# Reading a cupin minibinder, one substitution at a time

The starting design is a helical, 63-residue minibinder that rests against the loops and a short stretch of strand of a bacterial cupin.

Target sequence: MEVSTLLIKELPPYPNARLPVLVYAQAEPDKPDFASLFRRNGFEGIWTNGIYSFHHFHATAHEALGCISGWAQILLGGPEGTLINVRKGDALLLPAGVAHKVVKASDDFRIVGAYPPGQSPDLQRGEGDITRIKQSISKLPLPRTDPVTGTQGAVHTHWHN

Starting binder: NIPNYDFKAMTVEEMKKVADEWVDLAFSSEEARKDLKADVKKMNQEAAILFLRWLEKKIRARR

Co-folded model of the target and the binder:
């Protein structure tokens, strides 16, 4: 498993984040079960879905994502943002505020999402007051555990107040 | 006015029908309507709930 970081700078109306997106390449390469992995590592509100085709972000929650089937091309940060490829076995940790959308995906693309304890996502499309949204995001607690490695990992190395 | 639905008590099919209708209420652009309705077709239950909550806020804020 390789972990990389992506800094997604503000691109109004999208706040994006000062914290890096964490990309866990092949976190669970064979028969991934990210629902179980995220739950064991203290993440909650677990769901399985695709990703919306429009730019959106969550102001009320950080988001762990794990691809369990297929692949997708995801655009981070807004229209002029950063394009990444995600496939079965890959995981992401998205800071609150980071805009994302699917650009294209395989027919069998499926992704698991989860959130730190006490955090539930809203849906933001960049229509709100970016200054107030950034202030609200700055108050969100950092997760105490890494969604993939648990008590020690990339989130502890790269995410700081 | 739009009804006060309990989205958690609805089927995903019921929510998709409401979402199609509310997209037409919230947007006047045919391109925006078409793109959003295409996304609605792909939504599962949790995606539909989150989307409908966003639409509801958008529609009610226009008063």
């Amino acid at each position: 498993m390789e972990v990389s970081t992506l800094l997604i700078k503000e691109l109004p109306p999208y706040p994006n984040a000062r914290l890096p997106v964490l990309v866990y390449a092949q976190a669970e390469p064979d028969k991934p079960d990210f629902a179980s992995l995220f739950r064991r590592n203290g993440f909650e509100g677990i769901w399985t879905n695709g990703i919306y085709s429009f730019h959106h972000f969550h102001a009320t929650a950080h988001e762990a994502l794990g691809c369990i089937s297929g692949w997708a091309q995801i655009l981070l940060g807004g229209p002029e943002g950063t394009l990444i490829n995600v496939r079965k076995g890959d995981a992401l940790l998205l800071p609150a505020g980071v805009a994302h959308k699917v650009v294209k995906a395989s027919d069998d693309f499926r992704i698991v999402g989860a959130y730190p304890p006490g955090q539930s996502p809203d849906l933001q499309r960049g229509e709100g007051d970016i200054t107030r949204i950034k202030q609200s995001i700055s108050k969100l607690p950092l997760p105490r555990t890494d969604p993939v490695t648990g008590t020690q990992g990339a989130v502890h190395t790269h995410w700081h107040n | 006015n739009i009804p006060n639905y309990d989205f958690k008590a609805m089927t995903v099919e019921e929510m998709k029908k409401v979402a199609d209708e509310w997209v037409d209420l919230a947007f006047s652009s045919e391109e925006a309507r078409k793109d959003l309705k295409a996304d609605v077709k792909k939504m599962n239950q949790e995606a539909a709930i989150l989307f409908l909550r966003w639409l509801e806020k958008k529609i009610r804020a226009r008063r």

From the binder's second helix, Leu36 leans on target Phe54 and Asp39 hydrogen-bonds to target Ser53. In the following loop, Met43 meets target Tyr52, while Asn44 bonds to target Thr48 and Asn49. The third helix runs from target Trp47, past Tyr52 and Leu123, to Arg125 and Glu127.

The structures here are modelled, so read every effect on binding as a prediction. Each step makes one binder substitution in the baseline, meaning the best design so far.

## Step 1: Ala47Leu

Would Ala47Leu make this design better or worse at binding the target?

Prediction: Worse.

Binder Ala47, in the third helix, sits against target Tyr52 and hydrogen-bonds to it through the backbone. With leucine, the binder has no reliable placement. A branched, purely nonpolar side chain may suit this spot poorly, and alanine stays.

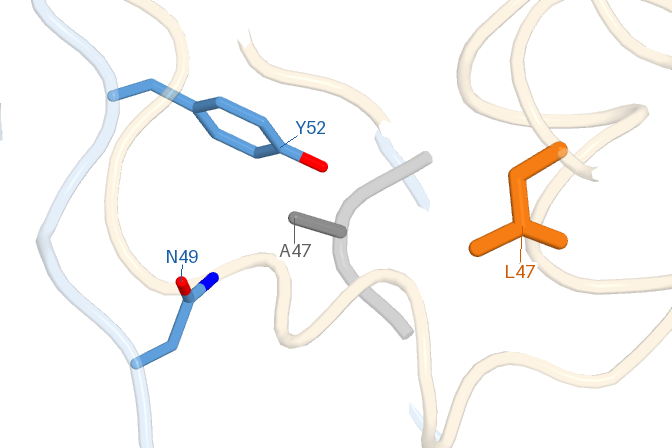
Ala47Leu overlaid on the baseline pose, with the old side chain gray, the new one orange, and target Asn49 and Tyr52 blue. The close-ups each come from a single predicted structure, whose polar contacts are dashed; only those that persist from model to model count as bonds in the text.

## Step 2: Lys58Arg

Does the Lys58Arg variant outperform the baseline at binding?

Prediction: No, it underperforms.

Lys58, late in the third helix, forms a salt bridge with target Glu127. Arginine keeps the positive charge, yet the binder's position becomes uncertain. Charge alone evidently does not explain the preference for lysine.

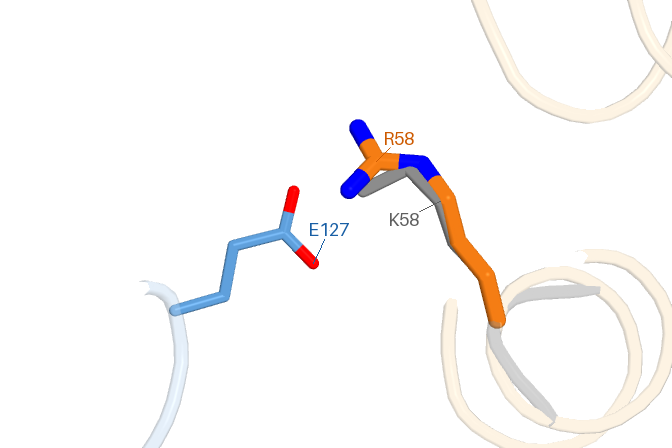
Lys58Arg overlaid on the baseline pose beside target Glu127.

## Step 3: Trp54Tyr

What happens to binding when the binder carries Trp54Tyr?

Prediction: It probably improves, by a large margin.

Trp54, in the third helix, lies against target Leu123 and Arg125. Tyrosine keeps both contacts, reaches target Glu127, and hydrogen-bonds to both charged residues. A ring tipped with a hydroxyl seems well matched to this partly greasy, partly charged patch. Tyr54 joins the baseline.

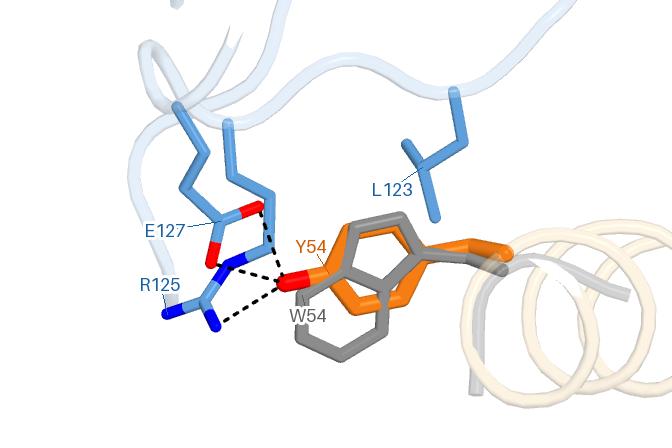
Trp54Tyr with target Leu123, Arg125 and Glu127.

## Step 4: Leu50Phe

Is Leu50Phe affinity-enhancing, affinity-reducing or affinity-neutral?

Prediction: Strongly affinity-reducing.

Leu50, a helical turn before Tyr54, nestles against target Asp122 and Leu123. Phenylalanine touches target Tyr52, His58, Pro121 and Leu123, and binder Leu36 picks up target Arg125. However, Tyr54 loses its hydrogen bond to target Arg125 and its packing against Glu127. The ring may gain its contacts at the expense of more valuable ones.

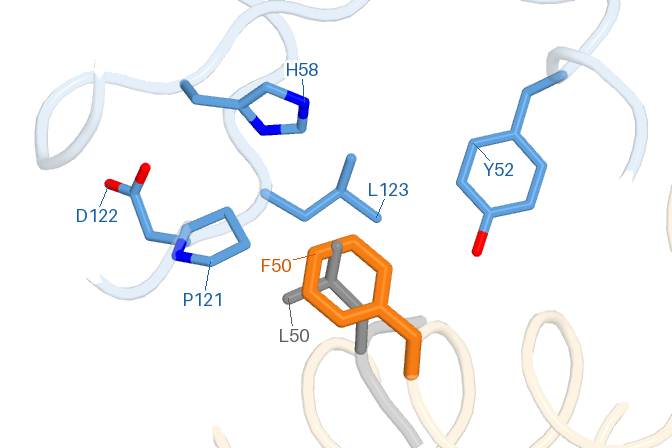
Leu50Phe among target Tyr52, His58, Pro121, Asp122 and Leu123.

## Step 5: Leu50Val

Is the Leu50Val variant going to bind the target worse?

Prediction: Yes, far worse.

Valine is still hydrophobic but is a carbon shorter, and it only grazes target Tyr52, Asp122 and Leu123. It probably lacks the reach to fill the space that leucine occupies.

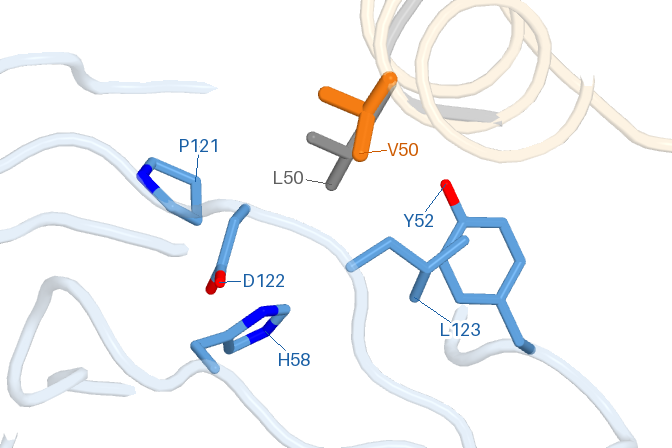
Leu50Val with target Tyr52, His58, Pro121, Asp122 and Leu123.

## Step 6: Phe27His

Is there any binding benefit from Phe27His?

Prediction: None. It is a major liability.

Phe27 sits in a binder loop and just brushes target Arg125 and Glu127. Histidine adds a hydrogen bond to that arginine, which binder Leu36 now contacts too. These gains do not explain the result, but they show that an extra hydrogen bond is no guarantee of improvement.

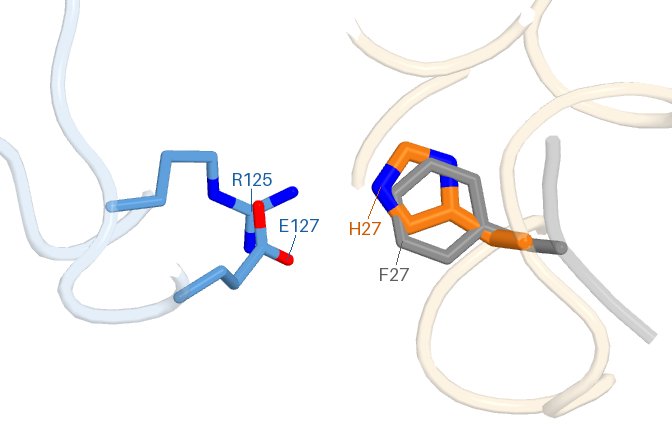
Phe27His beside target Arg125 and Glu127.

## Step 7: Asp39Trp

Would Asp39Trp strengthen or weaken binding?

Prediction: It would weaken it greatly.

From the second helix, Asp39 hydrogen-bonds to both the side chain and backbone of target Ser53 and touches target Phe54. Tryptophan leaves the binder without a convincing fit, plausibly because a bulky indole cannot replace a compact hydrogen-bond acceptor.

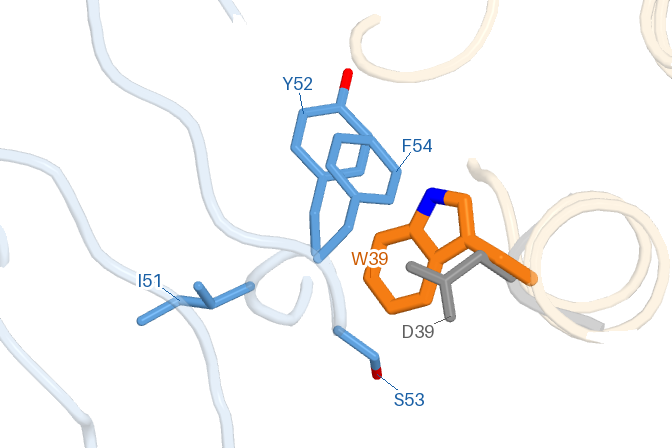
Asp39Trp overlaid on the baseline pose near target Ile51, Tyr52, Ser53 and Phe54.

## Step 8: Leu50Ala

Does Leu50Ala beat the baseline at binding?

Prediction: No, it falls far short.

Alanine removes most of the side chain that meets target Asp122 and Leu123, and no dependable bound arrangement emerges. Taken with valine and phenylalanine, this suggests that binder position 50 needs leucine's particular size and shape.

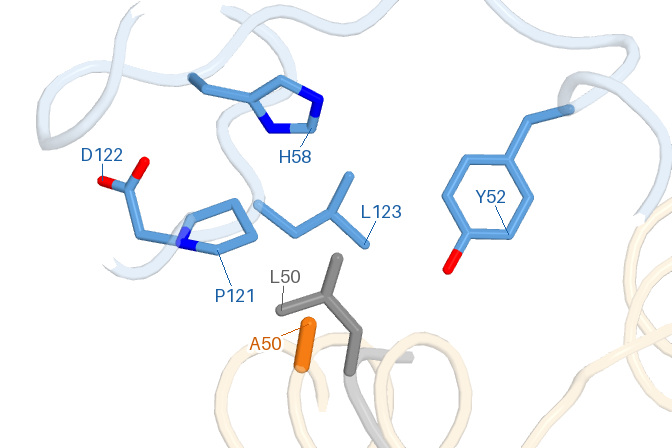
Leu50Ala with target Tyr52, His58, Pro121, Asp122 and Leu123.

## Step 9: Phe27Leu

How does binding respond to Phe27Leu?

Prediction: It probably deteriorates sharply.

Leucine keeps this loop position hydrophobic, but the binder can no longer be placed with confidence. Phenylalanine's faint contacts with target Arg125 and Glu127 hardly account for that, so its ring may help shape the binder itself.

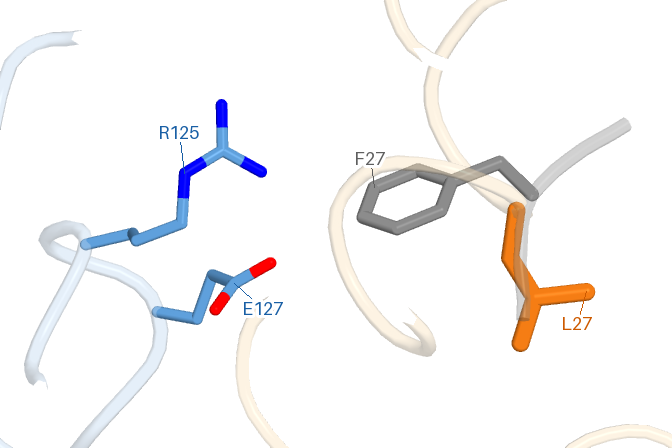
Phe27Leu overlaid on the baseline pose near target Arg125 and Glu127.

## Step 10: Asn44Arg

Does Asn44Arg enhance affinity, reduce it or leave it unchanged?

Prediction: It reduces affinity greatly.

Asn44, in the loop before the third helix, hydrogen-bonds to the backbone of target Thr48 and rests on target Asn49. With arginine, the complex is poorly defined. A long, charged side chain probably cannot reproduce this close approach to the strand.

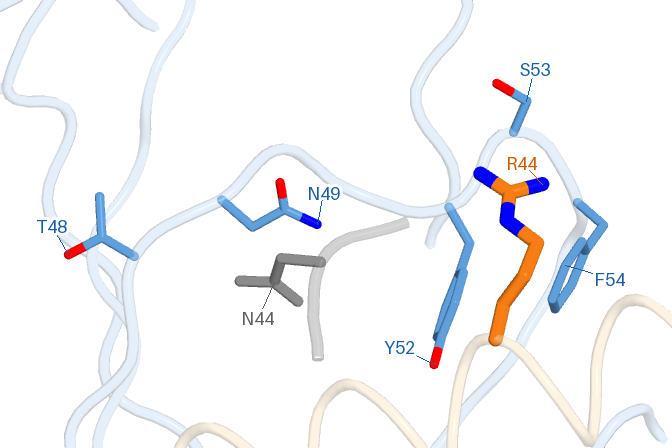
Asn44Arg overlaid on the baseline pose with target Thr48, Asn49, Tyr52, Ser53 and Phe54.

## Step 11: Gln45Arg

Will the Gln45Arg variant bind less well?

Prediction: No, about equally.

At the start of the third helix, neither side chain makes a lasting contact with the target, which may explain the tolerance. Binder Asp39 loses its bond to the backbone of target Ser53, and binder Glu46 its contact with target Trp47, without evident cost. The baseline keeps glutamine.

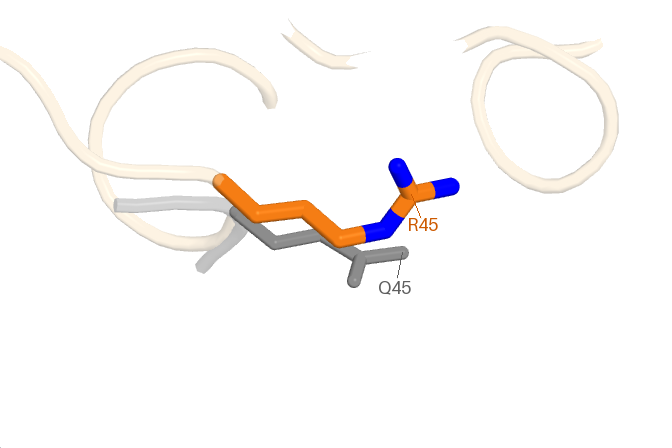
Gln45Arg, with no target residue close enough to draw.

## Step 12: Glu46Met

Does Glu46Met bring any binding benefit?

Prediction: None. It does substantial harm.

Glu46, early in the third helix, lies against target Trp47. Methionine often packs well with aromatic rings, yet this variant finds no trustworthy docking position. The site may call for a polar group as well as packing.

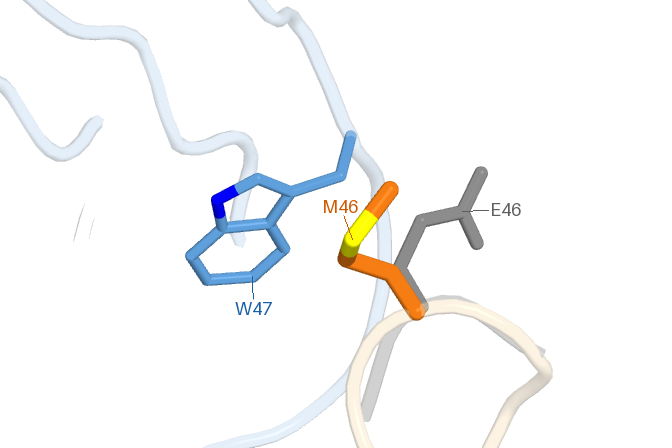
Glu46Met overlaid on the baseline pose beside target Trp47.

## Step 13: Asp39Ile

Would the design bind better or worse with Asp39Ile?

Prediction: Much worse.

Isoleucine's side chain cannot make aspartate's hydrogen bonds to target Ser53, and the binding arrangement becomes unclear. Since it is much smaller than tryptophan, lost polarity looks a likelier common cause than bulk alone.

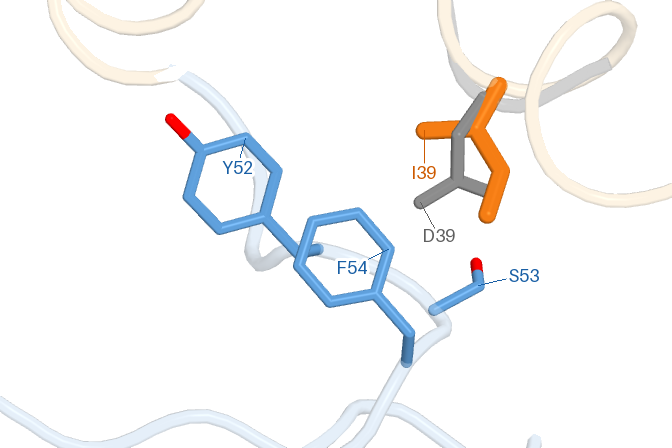
Asp39Ile overlaid on the baseline pose near target Tyr52, Ser53 and Phe54.

## Step 14: Asn44Leu

Does the Asn44Leu variant bind better than the baseline?

Prediction: No, it underperforms badly.

Leucine is close to asparagine in size but has no amide to offer the backbone of target Thr48. As with arginine, the binder's placement is unreliable, which points to a need for a side chain both short and polar.

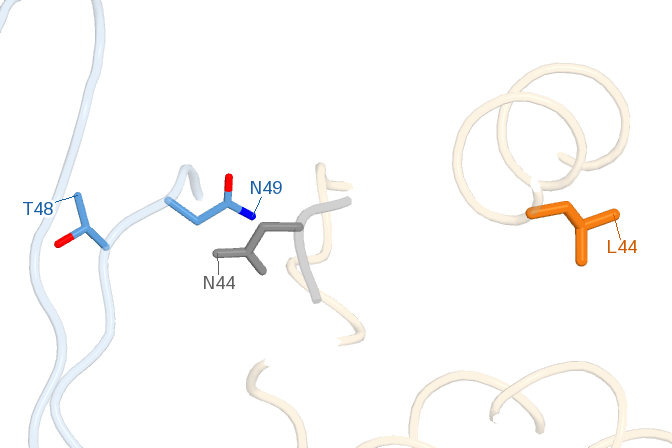
Asn44Leu overlaid on the baseline pose beside target Thr48 and Asn49.

## Step 15: Phe27Ala

What does Phe27Ala do to binding?

Prediction: Binding probably deteriorates.

Alanine gives up the loop residue's light touch on the target. Binder Tyr54 loses its hydrogen bond to target Arg125, and binder Lys58 comes near that same positive charge. Phe27 may therefore support the interface indirectly, though the contacts do not explain why alanine costs less than histidine or leucine.

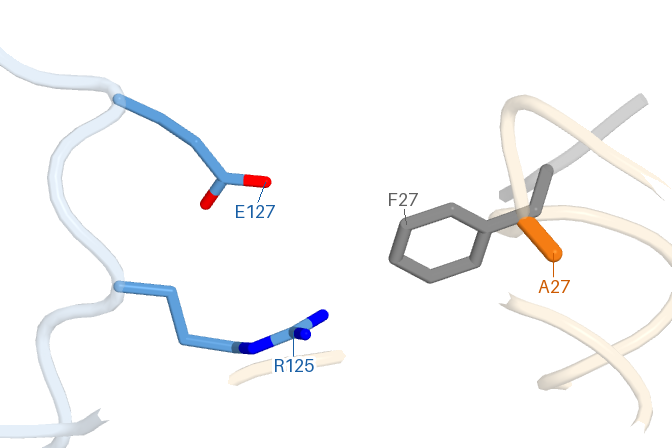
Phe27Ala with target Arg125 and Glu127.

## Step 16: Tyr54Ala

Should Tyr54Ala be classed as enhancing, reducing or neutral for affinity?

Prediction: Reducing, and heavily so.

Alanine strips away the ring and hydroxyl that engage target Leu123, Arg125 and Glu127, and no credible complex results. This supports reading Tyr54 as an anchor, and it stays.

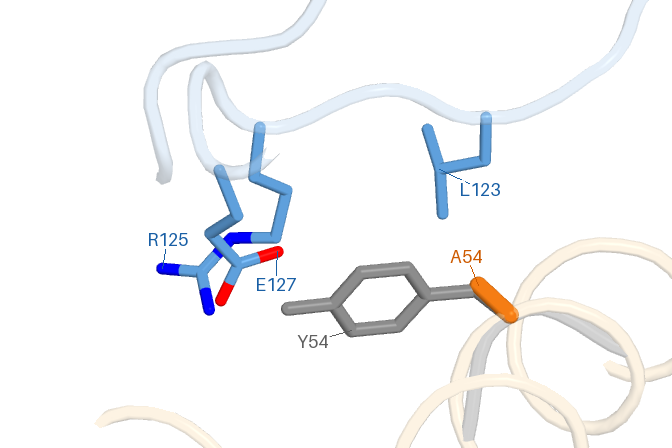
Tyr54Ala overlaid on the baseline pose with target Leu123, Arg125 and Glu127.

## Step 17: Ala47Trp

Is Ala47Trp going to weaken binding?

Prediction: Yes, by a lot.

The binder's new tryptophan retains alanine's packing and backbone bond with target Tyr52, and also presses against the target's Trp47 and Asn49. The added contacts do not explain the drop. One possibility is that a large, mostly nonpolar group covers polar atoms without satisfying them.

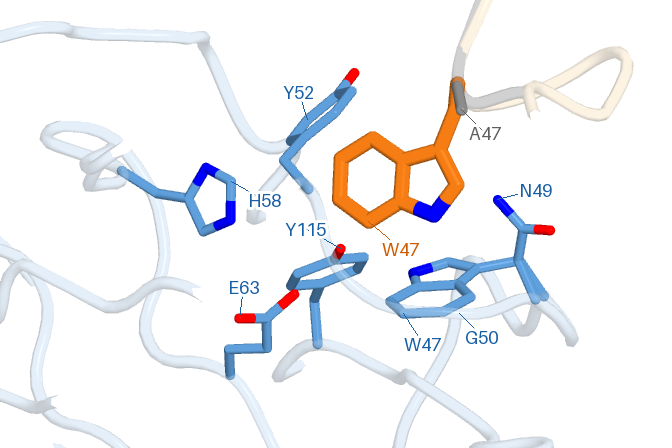
Binder Ala47Trp among target Trp47, Asn49, Gly50, Tyr52, His58, Glu63 and Tyr115.

## Step 18: Glu46His

Is there anything to gain in binding from Glu46His?

Prediction: Yes, a benefit is expected.

Where glutamate only rests against target Trp47, histidine packs with and hydrogen-bonds to both target Trp47 and Tyr115. Its polar ring seems to supply what methionine cannot.

Nearby, binder Asn44 trades packing against target Asn49 for a bond to that residue's backbone, and binder Leu50 shifts from target Asp122 and Leu123 to Pro121. His46 joins Tyr54 in the baseline.

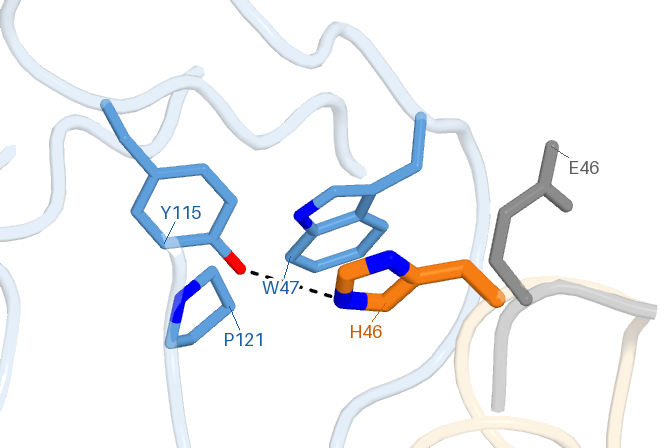
Glu46His with target Trp47, Tyr115 and Pro121.

## Step 19: Ala47Gln

Would Ala47Gln make binding worse or better?

Prediction: Better.

Glutamine preserves alanine's contacts with target Tyr52, packs against target Asn49, and hydrogen-bonds to both that residue and the backbone of target Gly50. Its flexible amide appears to satisfy polar groups that leucine and tryptophan do not.

Binder Lys42 gains a backbone bond to target Asn49, while binder Asn44 swaps its bond to that residue back for packing. His46 loses its hydrogen bond to target Trp47. Gln47 is carried forward.

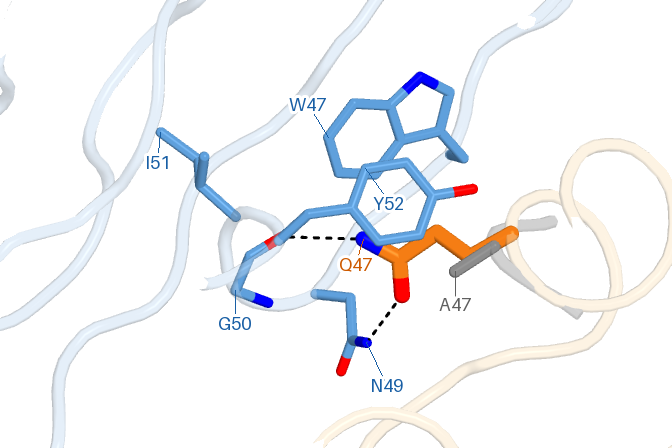
Binder Ala47Gln with target Trp47, Asn49, Gly50, Ile51 and Tyr52.

## The design with Glu46His, Ala47Gln and Trp54Tyr

The best design of the series combines these three substitutions, all in the third helix. Its interface is modelled with confidence, and it is predicted to bind far better than the start.

Final binder: NIPNYDFKAMTVEEMKKVADEWVDLAFSSEEARKDLKADVKKMNQHQAILFLRYLEKKIRARR

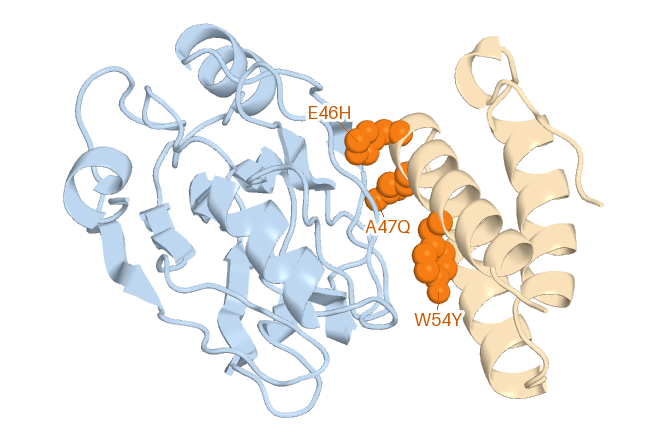
The whole final complex, with the target pale blue, the binder pale orange, and the side chains that differ from the start as orange spheres.

## What this target wants from a binder

The predictions favor side chains that pack and hydrogen-bond at once. The largest gain comes from tyrosine at binder position 54, facing target Leu123, Arg125 and Glu127. Histidine at 46 suits target Trp47 and Tyr115, and glutamine at 47 suits target Asn49, Gly50 and Tyr52.

They also favor keeping the binder's short polar residues, Asp39 against target Ser53 and Asn44 against the strand at target Thr48. Among the variants tried, leucine is the preferred size at binder position 50, lysine at 58 is the better partner for target Glu127, and Phe27 matters despite little direct contact. Position 45 tolerates arginine without gain.

The predictions argue against nonpolar replacements at binder positions 39, 44 and 46, hydrophobic bulk at 47, and trimming 50 or 54. They also urge caution with any substitution that adds contacts while disturbing the hydrogen bonds of Tyr54.